Scientist: A helical tyrosine, with a proline beside it, marks this site on a HEAT repeat domain-containing protein from Methanobacterium. The binder is a nanobody, and both chains are numbered sequentially.

Target: MQAYLMGESRDPAYIPHLCEAVHDANGNVRRLSASALGKIKNPNGLDALISLLDDDKHQVRQYAAKSLGMIGDVRALPYLLKTSQDPVYYVKDSAQNAIKKIREKLTSKI

Starting nanobody: QVQLQESGGGLVQAGGSLRLSCAASGRTFSIDGMAWFRQTPGKEREFVAAIVLDVGSTLYADSVKGRLTISRGNAKNTVSLQMNVLKPDDTAVYYCAAFTRLGGRPSQYWGQGTQVTVSS

Here is the predicted structure of the unmutated complex.
């Protein structure tokens, strides 16, 4: 099953497959898997996404940052803060937006 | 392993100041960032502030911005939290945390906590 379809399903049962796919040799597989983990919005994808913030391809880093913002777990904040220094503007912007989303989730809690 | 030791908590009157410190020891070479969280009884642990140790970039919860300041300490892998204009709502146990990524495997380490009590 393609990573796109797994993400659209919102089914956490695909998380182990997607967490394995973030190590694929193909950068498009890693990018799509990062996107899918964000759509599922489950903390079990957190460590895999954090590992992709150091990926060689900027599109993978960008999607990993975006997906971490969608999950909204505060554990990502120190890693995203470092990624907000990324030399590629779109990665930097995605990390800043993810930080903003996580902070907004924090302020909406009691 | 990484061990964290907080210090500097105590009792202070509203409007007062405190400085918390946290030192990391053990296998500290892998620490990317450090942070402060706080917790009151019956509530979830709340993010306060974080710092990336190598570049010094900081992030604050909206509730503490302008009053609390995280900074790197003089010693390696040490952070402090300067707490100014304290309010009774700041009463909590304050936890230091260290965030590592060794071999692509993120880990979080936590201190035992230090009590801050702000009386009105």

Colleague: The structures and outcomes here are all computed from modelled interfaces, not measured. Mutations are always in the binder, and the residues it touches are the target's. Each trial builds on, and is compared with, the best design so far.

Scientist: Ala50 in CDR2 grazes target Leu81. What does Ala50 to Tyr do?

Colleague: It underperforms in silico, with no reliable placement on the target. The ring probably needs more room than this spot offers.

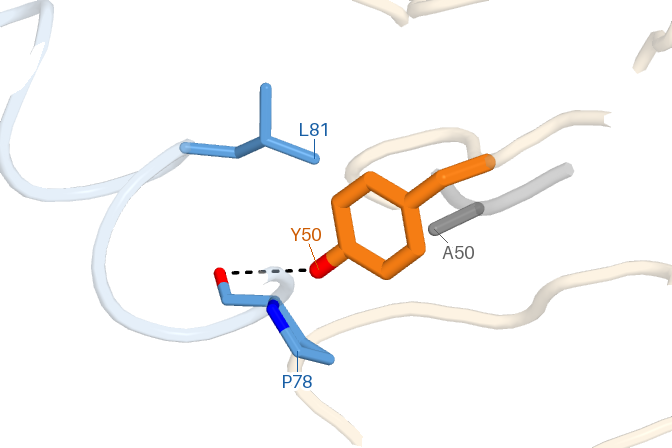
Ala50 to Tyr, with the old side chain gray, the new one orange, and target Pro78 and Leu81 blue. Here and below, any dashes link polar atoms that lie close in one sampled model; only those that persist from model to model count as bonds in the text.

Scientist: Binder Asp54 forms a salt bridge with Lys82. Arg101 in CDR3 bridges to the target's own Asp54, contacts Ile50 and Tyr79, and hydrogen-bonds to Ile50's backbone. What about Asp54 to Gln with Arg101 to Tyr?

Colleague: The prediction hardly changes. Gln54 loses steady contact and binder Glu44 loses its bridge to Lys109, while Tyr101 lies against target Ile50, Asp54, Tyr79 and Lys82. Aromatic packing may offset the lost charge pairs. Ties aren't carried forward.

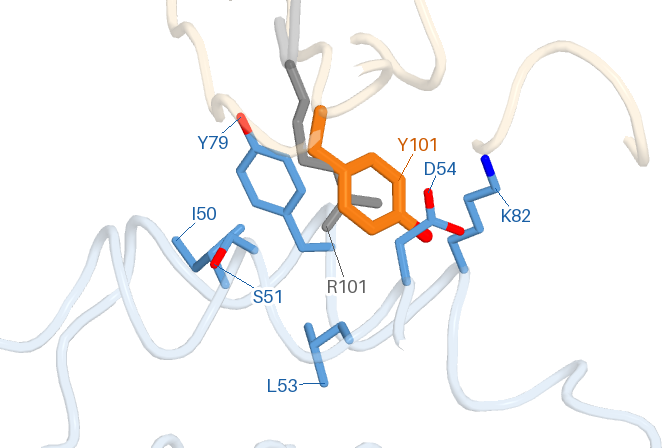
Arg101 to Tyr, beside target Ile50, Asp54, Tyr79 and Lys82.

Scientist: Phe99 in CDR3 rests on Arg75, Pro78 and Tyr79. How does Phe99 to Pro fare?

Colleague: It ties in silico. Proline keeps Pro78 and Tyr79 but loses Arg75. New contacts elsewhere, including binder Val55 against Gln85, may compensate.

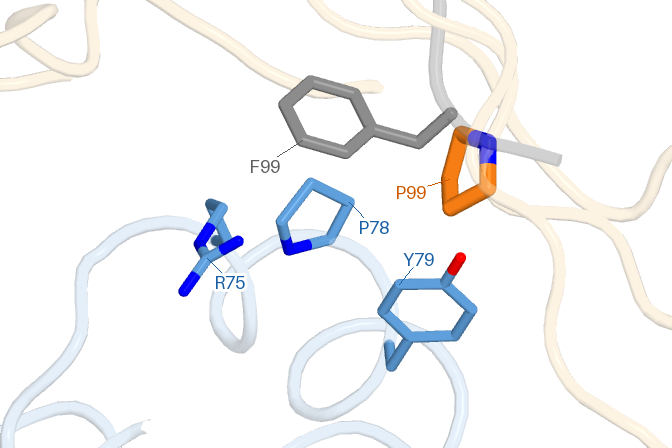
Phe99 to Pro, with target Arg75, Pro78 and Tyr79.

Scientist: And Pro106 to Asn? That CDR3 proline touches Asp47, Ile50 and Tyr79.

Colleague: The designs come out level. Asparagine retains Ile50 and Tyr79, suggesting the Asp47 contact is dispensable.

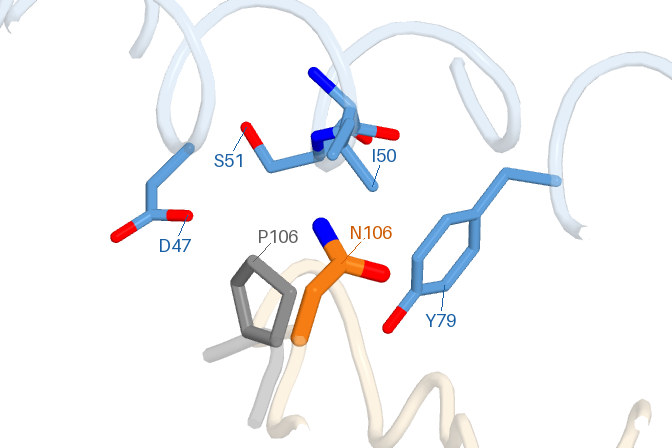
Pro106 to Asn, near target Asp47, Ile50 and Tyr79.

Scientist: Gly104 in CDR3 just brushes Ser51. What follows from Gly104 to Pro?

Colleague: That variant underperforms in silico and finds no convincing pose. Proline may forbid a loop shape that glycine allows.

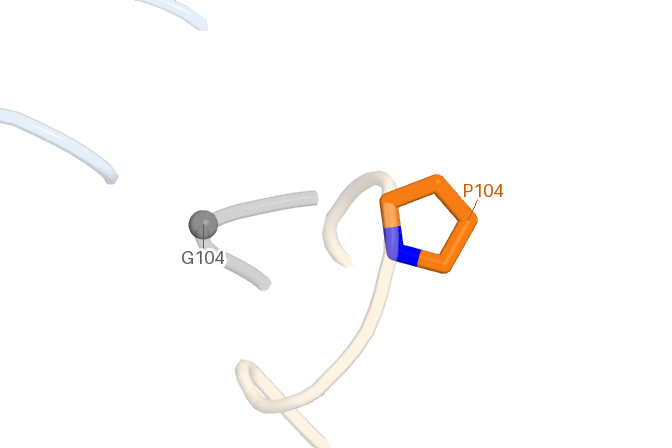
Gly104 to Pro, overlaid on the earlier pose.

Scientist: Arg101 and Pro106 both touch Ile50 and Tyr79. Suppose we combine Arg101 to Ser and Pro106 to Phe?

Colleague: In silico, the pair underperforms, and its placement is uncertain. Serine may be too short or phenylalanine too bulky; this trial can't separate them.

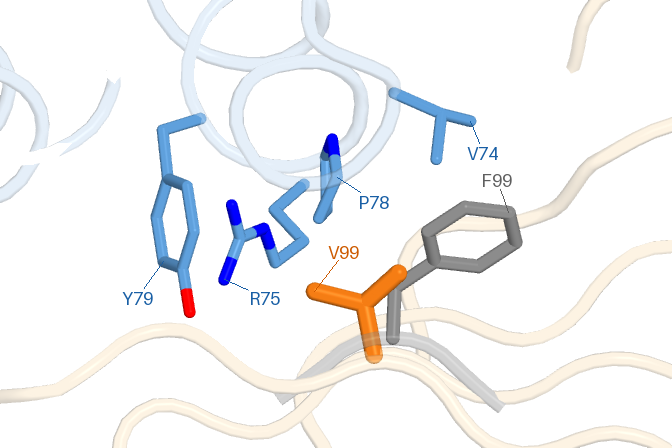
For comparison, Phe99 to Val.

Scientist: Before going further, I need to restore the order: one trial precedes that pair. It combines Asp54 to Glu, at the bridge to Lys82, with Phe99 to Val, over Arg75, Pro78 and Tyr79. How does it fare?

Colleague: About the same, in a shifted pose. Glutamate keeps the bridge, and valine keeps Arg75 and Pro78. Binder Asp32 gains a hydrogen bond to Tyr79, perhaps balancing contacts lost by framework Phe37, Glu44 and Phe47. Neither this pair nor Arg101 to Ser with Pro106 to Phe is kept.

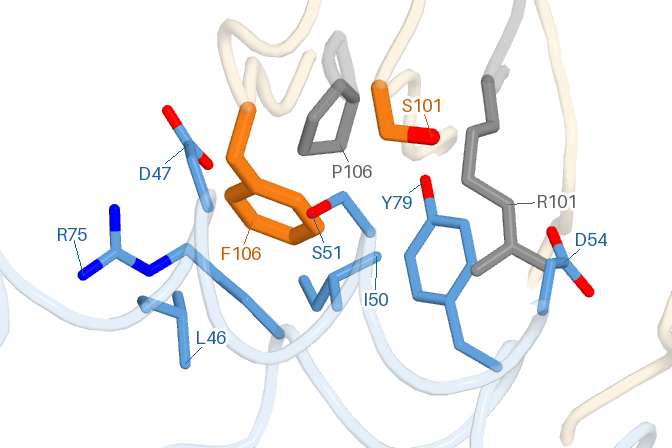
Arg101 to Ser and Pro106 to Phe, near target Asp47, Ile50, Asp54 and Tyr79.

Scientist: Asp32 in CDR1 skims Tyr79 and Lys82. What about Asp32 to Ser with Phe99 to Tyr, adding a hydroxyl to the ring near Arg75?

Colleague: There is no clear change. Ser32 makes no lasting contact, Tyr99 holds Pro78 and Tyr79, and binder Arg101 picks up Ser51. Position 99 seems to accept various side chains that cover Pro78.

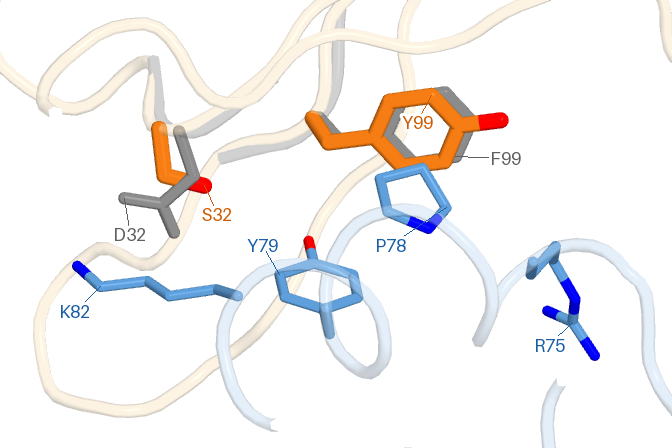
Asp32 to Ser and Phe99 to Tyr, with target Arg75, Pro78, Tyr79 and Lys82.

Scientist: Leu59 in CDR2 nestles among Leu77, Leu81, Ile99 and Arg103. What happens with Leu59 to Pro?

Colleague: It underperforms badly in silico, without a dependable pose. Proline probably underfills this largely hydrophobic patch and distorts the binder's strand.

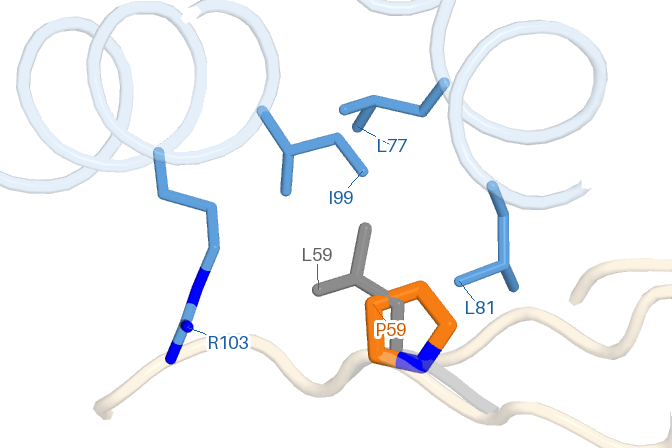
Leu59 to Pro on the earlier pose, with target Leu77, Leu81, Ile99 and Arg103.

Scientist: Then Leu59 to Met at that patch, plus Thr100 to Val in CDR3, where the backbone hydrogen-bonds to Tyr79?

Colleague: That matches the best design so far. Flexible, nonpolar methionine keeps Leu77, Leu81 and Ile99, and Val100 preserves the backbone bond, which needs no threonine hydroxyl.

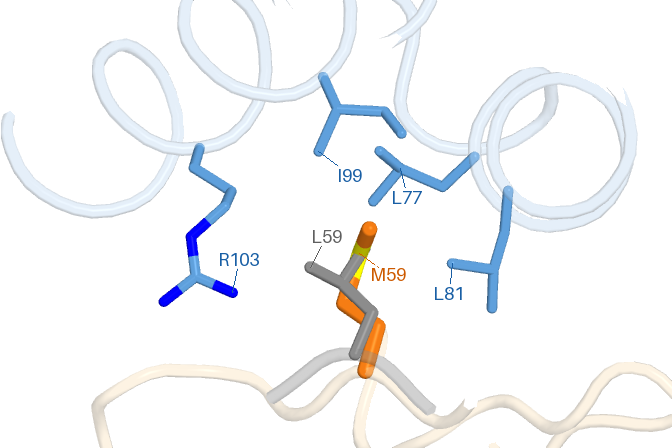
Leu59 to Met, among target Leu77, Leu81, Ile99 and Arg103.

Scientist: Arg101 still spans target Ile50, Asp54 and Tyr79. What does Arg101 to Lys do?

Colleague: It outperforms the starting design in silico and is carried forward. Lysine touches only Tyr79, and the pose shifts: binder Asp32 hydrogen-bonds to Tyr79, Val52 reaches Pro78, and Phe99 leaves Tyr79. The benefit may come from this reseating.

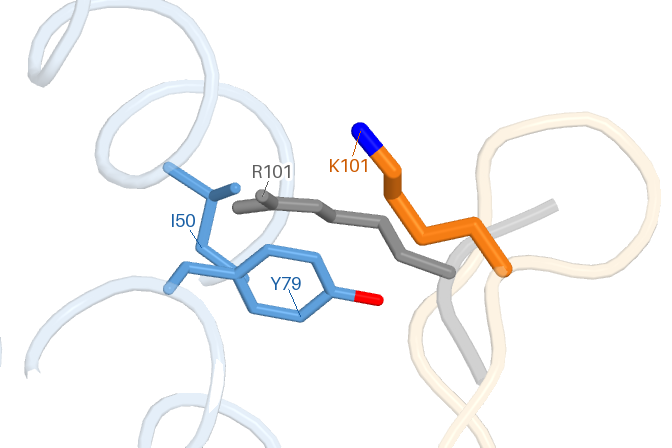
Arg101 to Lys near target Ile50 and Tyr79, with the old binder on the new pose.

Scientist: Gly33 in CDR1 lightly touches Pro78. And Gly33 to Asp?

Colleague: By a wide margin, it underperforms in silico. No clear pose emerges, perhaps because a charged side chain is crowded against the nonpolar proline.

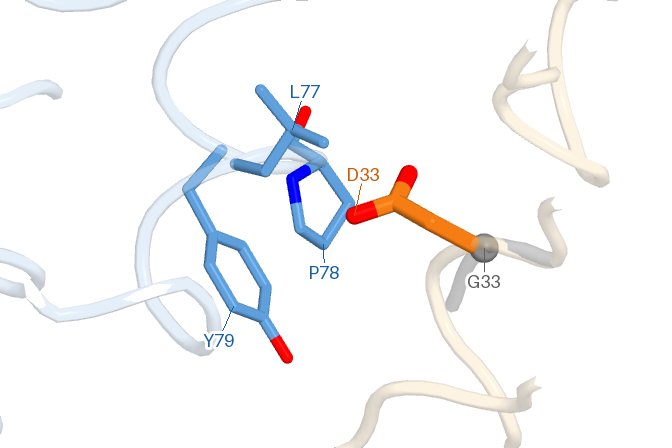
Gly33 to Asp on the earlier pose, with target Leu77, Pro78 and Tyr79.

Scientist: Back at the patch around target Leu77 and Leu81, how does Leu59 to Tyr fare?

Colleague: It underperforms severely in silico and can't be placed reliably. Since methionine is tolerated, the rigid, hydroxyl-bearing ring probably fits poorly.

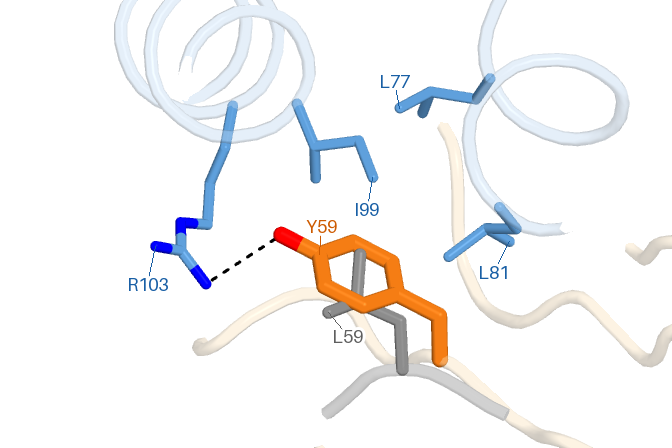
Leu59 to Tyr, with target Leu77, Leu81, Ile99 and Arg103.

Scientist: What about Leu59 to Trp there, with Ala50 to Gly? That alanine now grazes Leu77 and Leu81.

Colleague: This also greatly underperforms in silico, with no settled pose. Tryptophan's bulk is a plausible cause, though glycine could also loosen the strand.

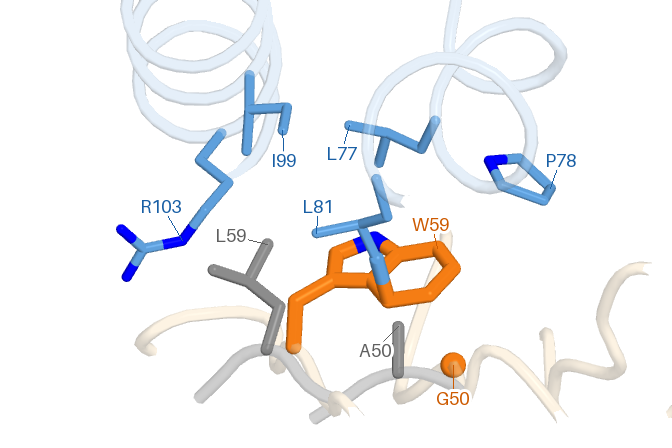
Leu59 to Trp and Ala50 to Gly, near target Leu77, Leu81, Ile99 and Arg103.

Scientist: Consider Phe29 to Ser in CDR1 with Leu102 to Val in CDR3. Neither original residue consistently touches the target.

Colleague: Together they outperform the best design so far in silico, and both stay. Neither new residue makes steady contact. Binder Asp32 trades Tyr79 for a salt bridge with Lys82, Phe99 regains Tyr79, and Glu44 loses packing against Lys109. The effect looks indirect, and the contacts don't reveal which mutation matters.

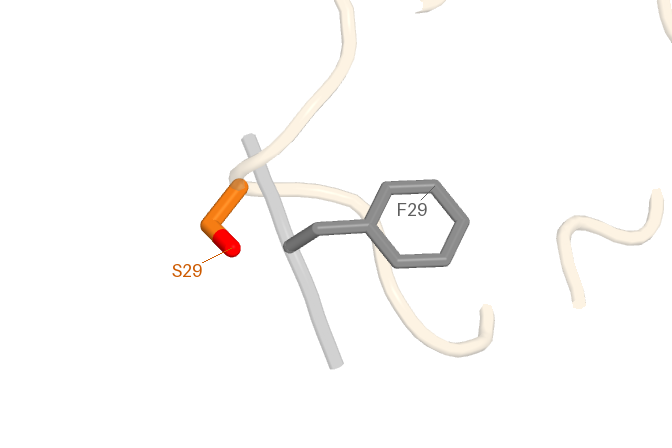
Phe29 to Ser, with the old binder on the new pose.

Scientist: Phe99 again covers Arg75, Pro78 and Tyr79, and Thr100's backbone bonds to Tyr79. What of Phe99 to Leu with Thr100 to Lys?

Colleague: The combination underperforms sharply in silico and lacks a credible pose. Position 99's earlier tolerance makes the long, charged lysine the likelier cause, but it isn't tested alone.

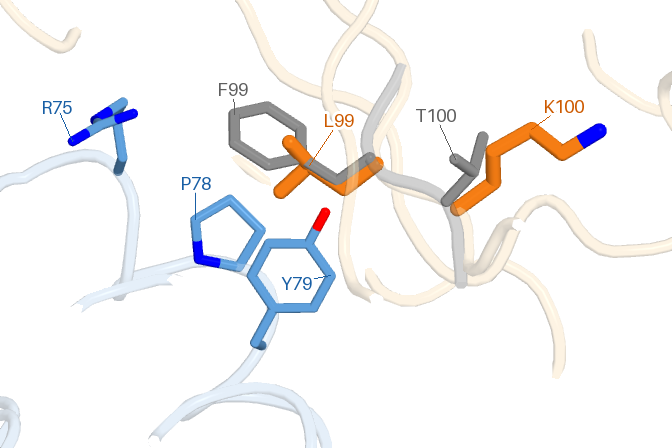
Phe99 to Leu and Thr100 to Lys on the earlier pose, with target Arg75, Pro78 and Tyr79.

Scientist: Gln108 in CDR3 now hydrogen-bonds to Tyr79. How about Gln108 to Leu?

Colleague: Leucine outperforms glutamine in silico and is kept. It only brushes Val74 and Arg75, but the pose moves: binder Asp32 returns from Lys82 to Tyr79, Val52 settles against Pro78, and Phe99 releases Tyr79. Repositioning probably matters more than leucine's own contacts.

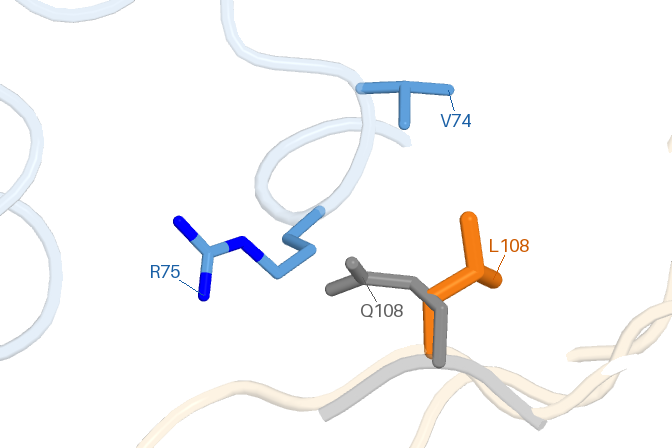
Gln108 to Leu near target Val74 and Arg75, with the old binder on the new pose.

Scientist: Val52 in CDR2 sits against Pro78, Leu81 and Lys82. What does Val52 to Ile give?

Colleague: A design that underperforms in silico. Isoleucine keeps Leu81 and Lys82 but loses Pro78, so its extra carbon may spoil a close fit.

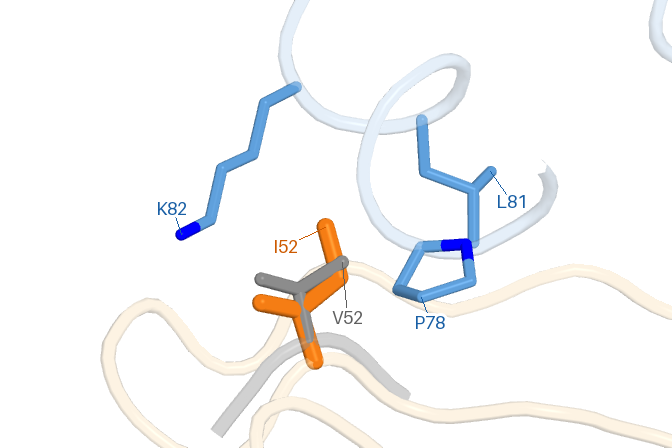
Val52 to Ile, with target Pro78, Leu81 and Lys82.

Scientist: Binder Asp54 still pairs with Lys82, and Ser107 in CDR3 skims Arg75. And Asp54 to Ser with Ser107 to Ile?

Colleague: The result is essentially unchanged. Ser54 just reaches Lys82, Ile107 just reaches Arg75, and binder Pro106 gains Leu46. The salt bridge again seems replaceable.

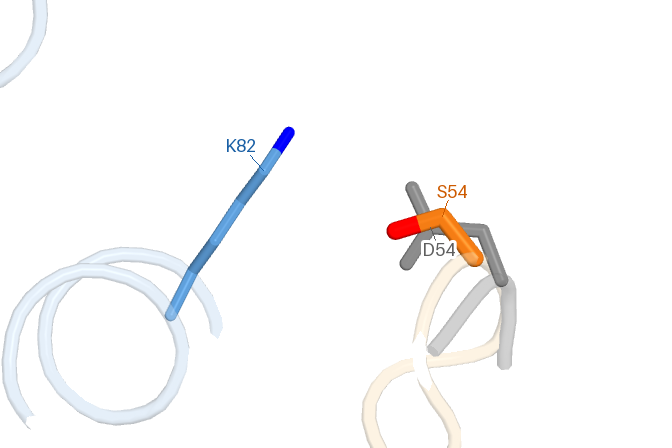
Asp54 to Ser, beside target Lys82.

Scientist: Which design is best overall?

Colleague: The one carrying Arg101 to Lys, Phe29 to Ser, Leu102 to Val and Gln108 to Leu. It far outperforms the start in silico, though confidence in its interface is moderate.

Its sequence is: QVQLQESGGGLVQAGGSLRLSCAASGRTSSIDGMAWFRQTPGKEREFVAAIVLDVGSTLYADSVKGRLTISRGNAKNTVSLQMNVLKPDDTAVYYCAAFTKVGGRPSLYWGQGTQVTVSS

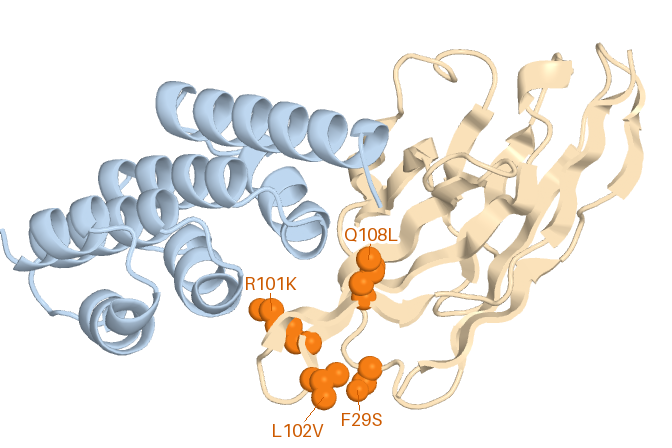
The final complex, with the target pale blue, the binder pale orange and the mutated side chains as orange spheres.

Scientist: So what does this target want from a binder?

Colleague: The predictions favor closely fitted aliphatic side chains: leucine or methionine at binder position 59 against Leu77, Leu81 and Ile99, and valine at 52 against Pro78. Position 99 covers Pro78 in several shapes. Around target Tyr79, they favor lysine over arginine at 101, with Asp32 supplying a hydrogen bond, and leucine over glutamine at 108. Framework Phe47, Tyr60 and Asp62 hold target Arg103, though no trial tests them.

They disfavor proline or aromatic rings at 59, isoleucine at 52, larger replacements for Gly33, Ala50 and Gly104, and possibly lysine at 100. Fit appears to matter more than preserving every salt bridge.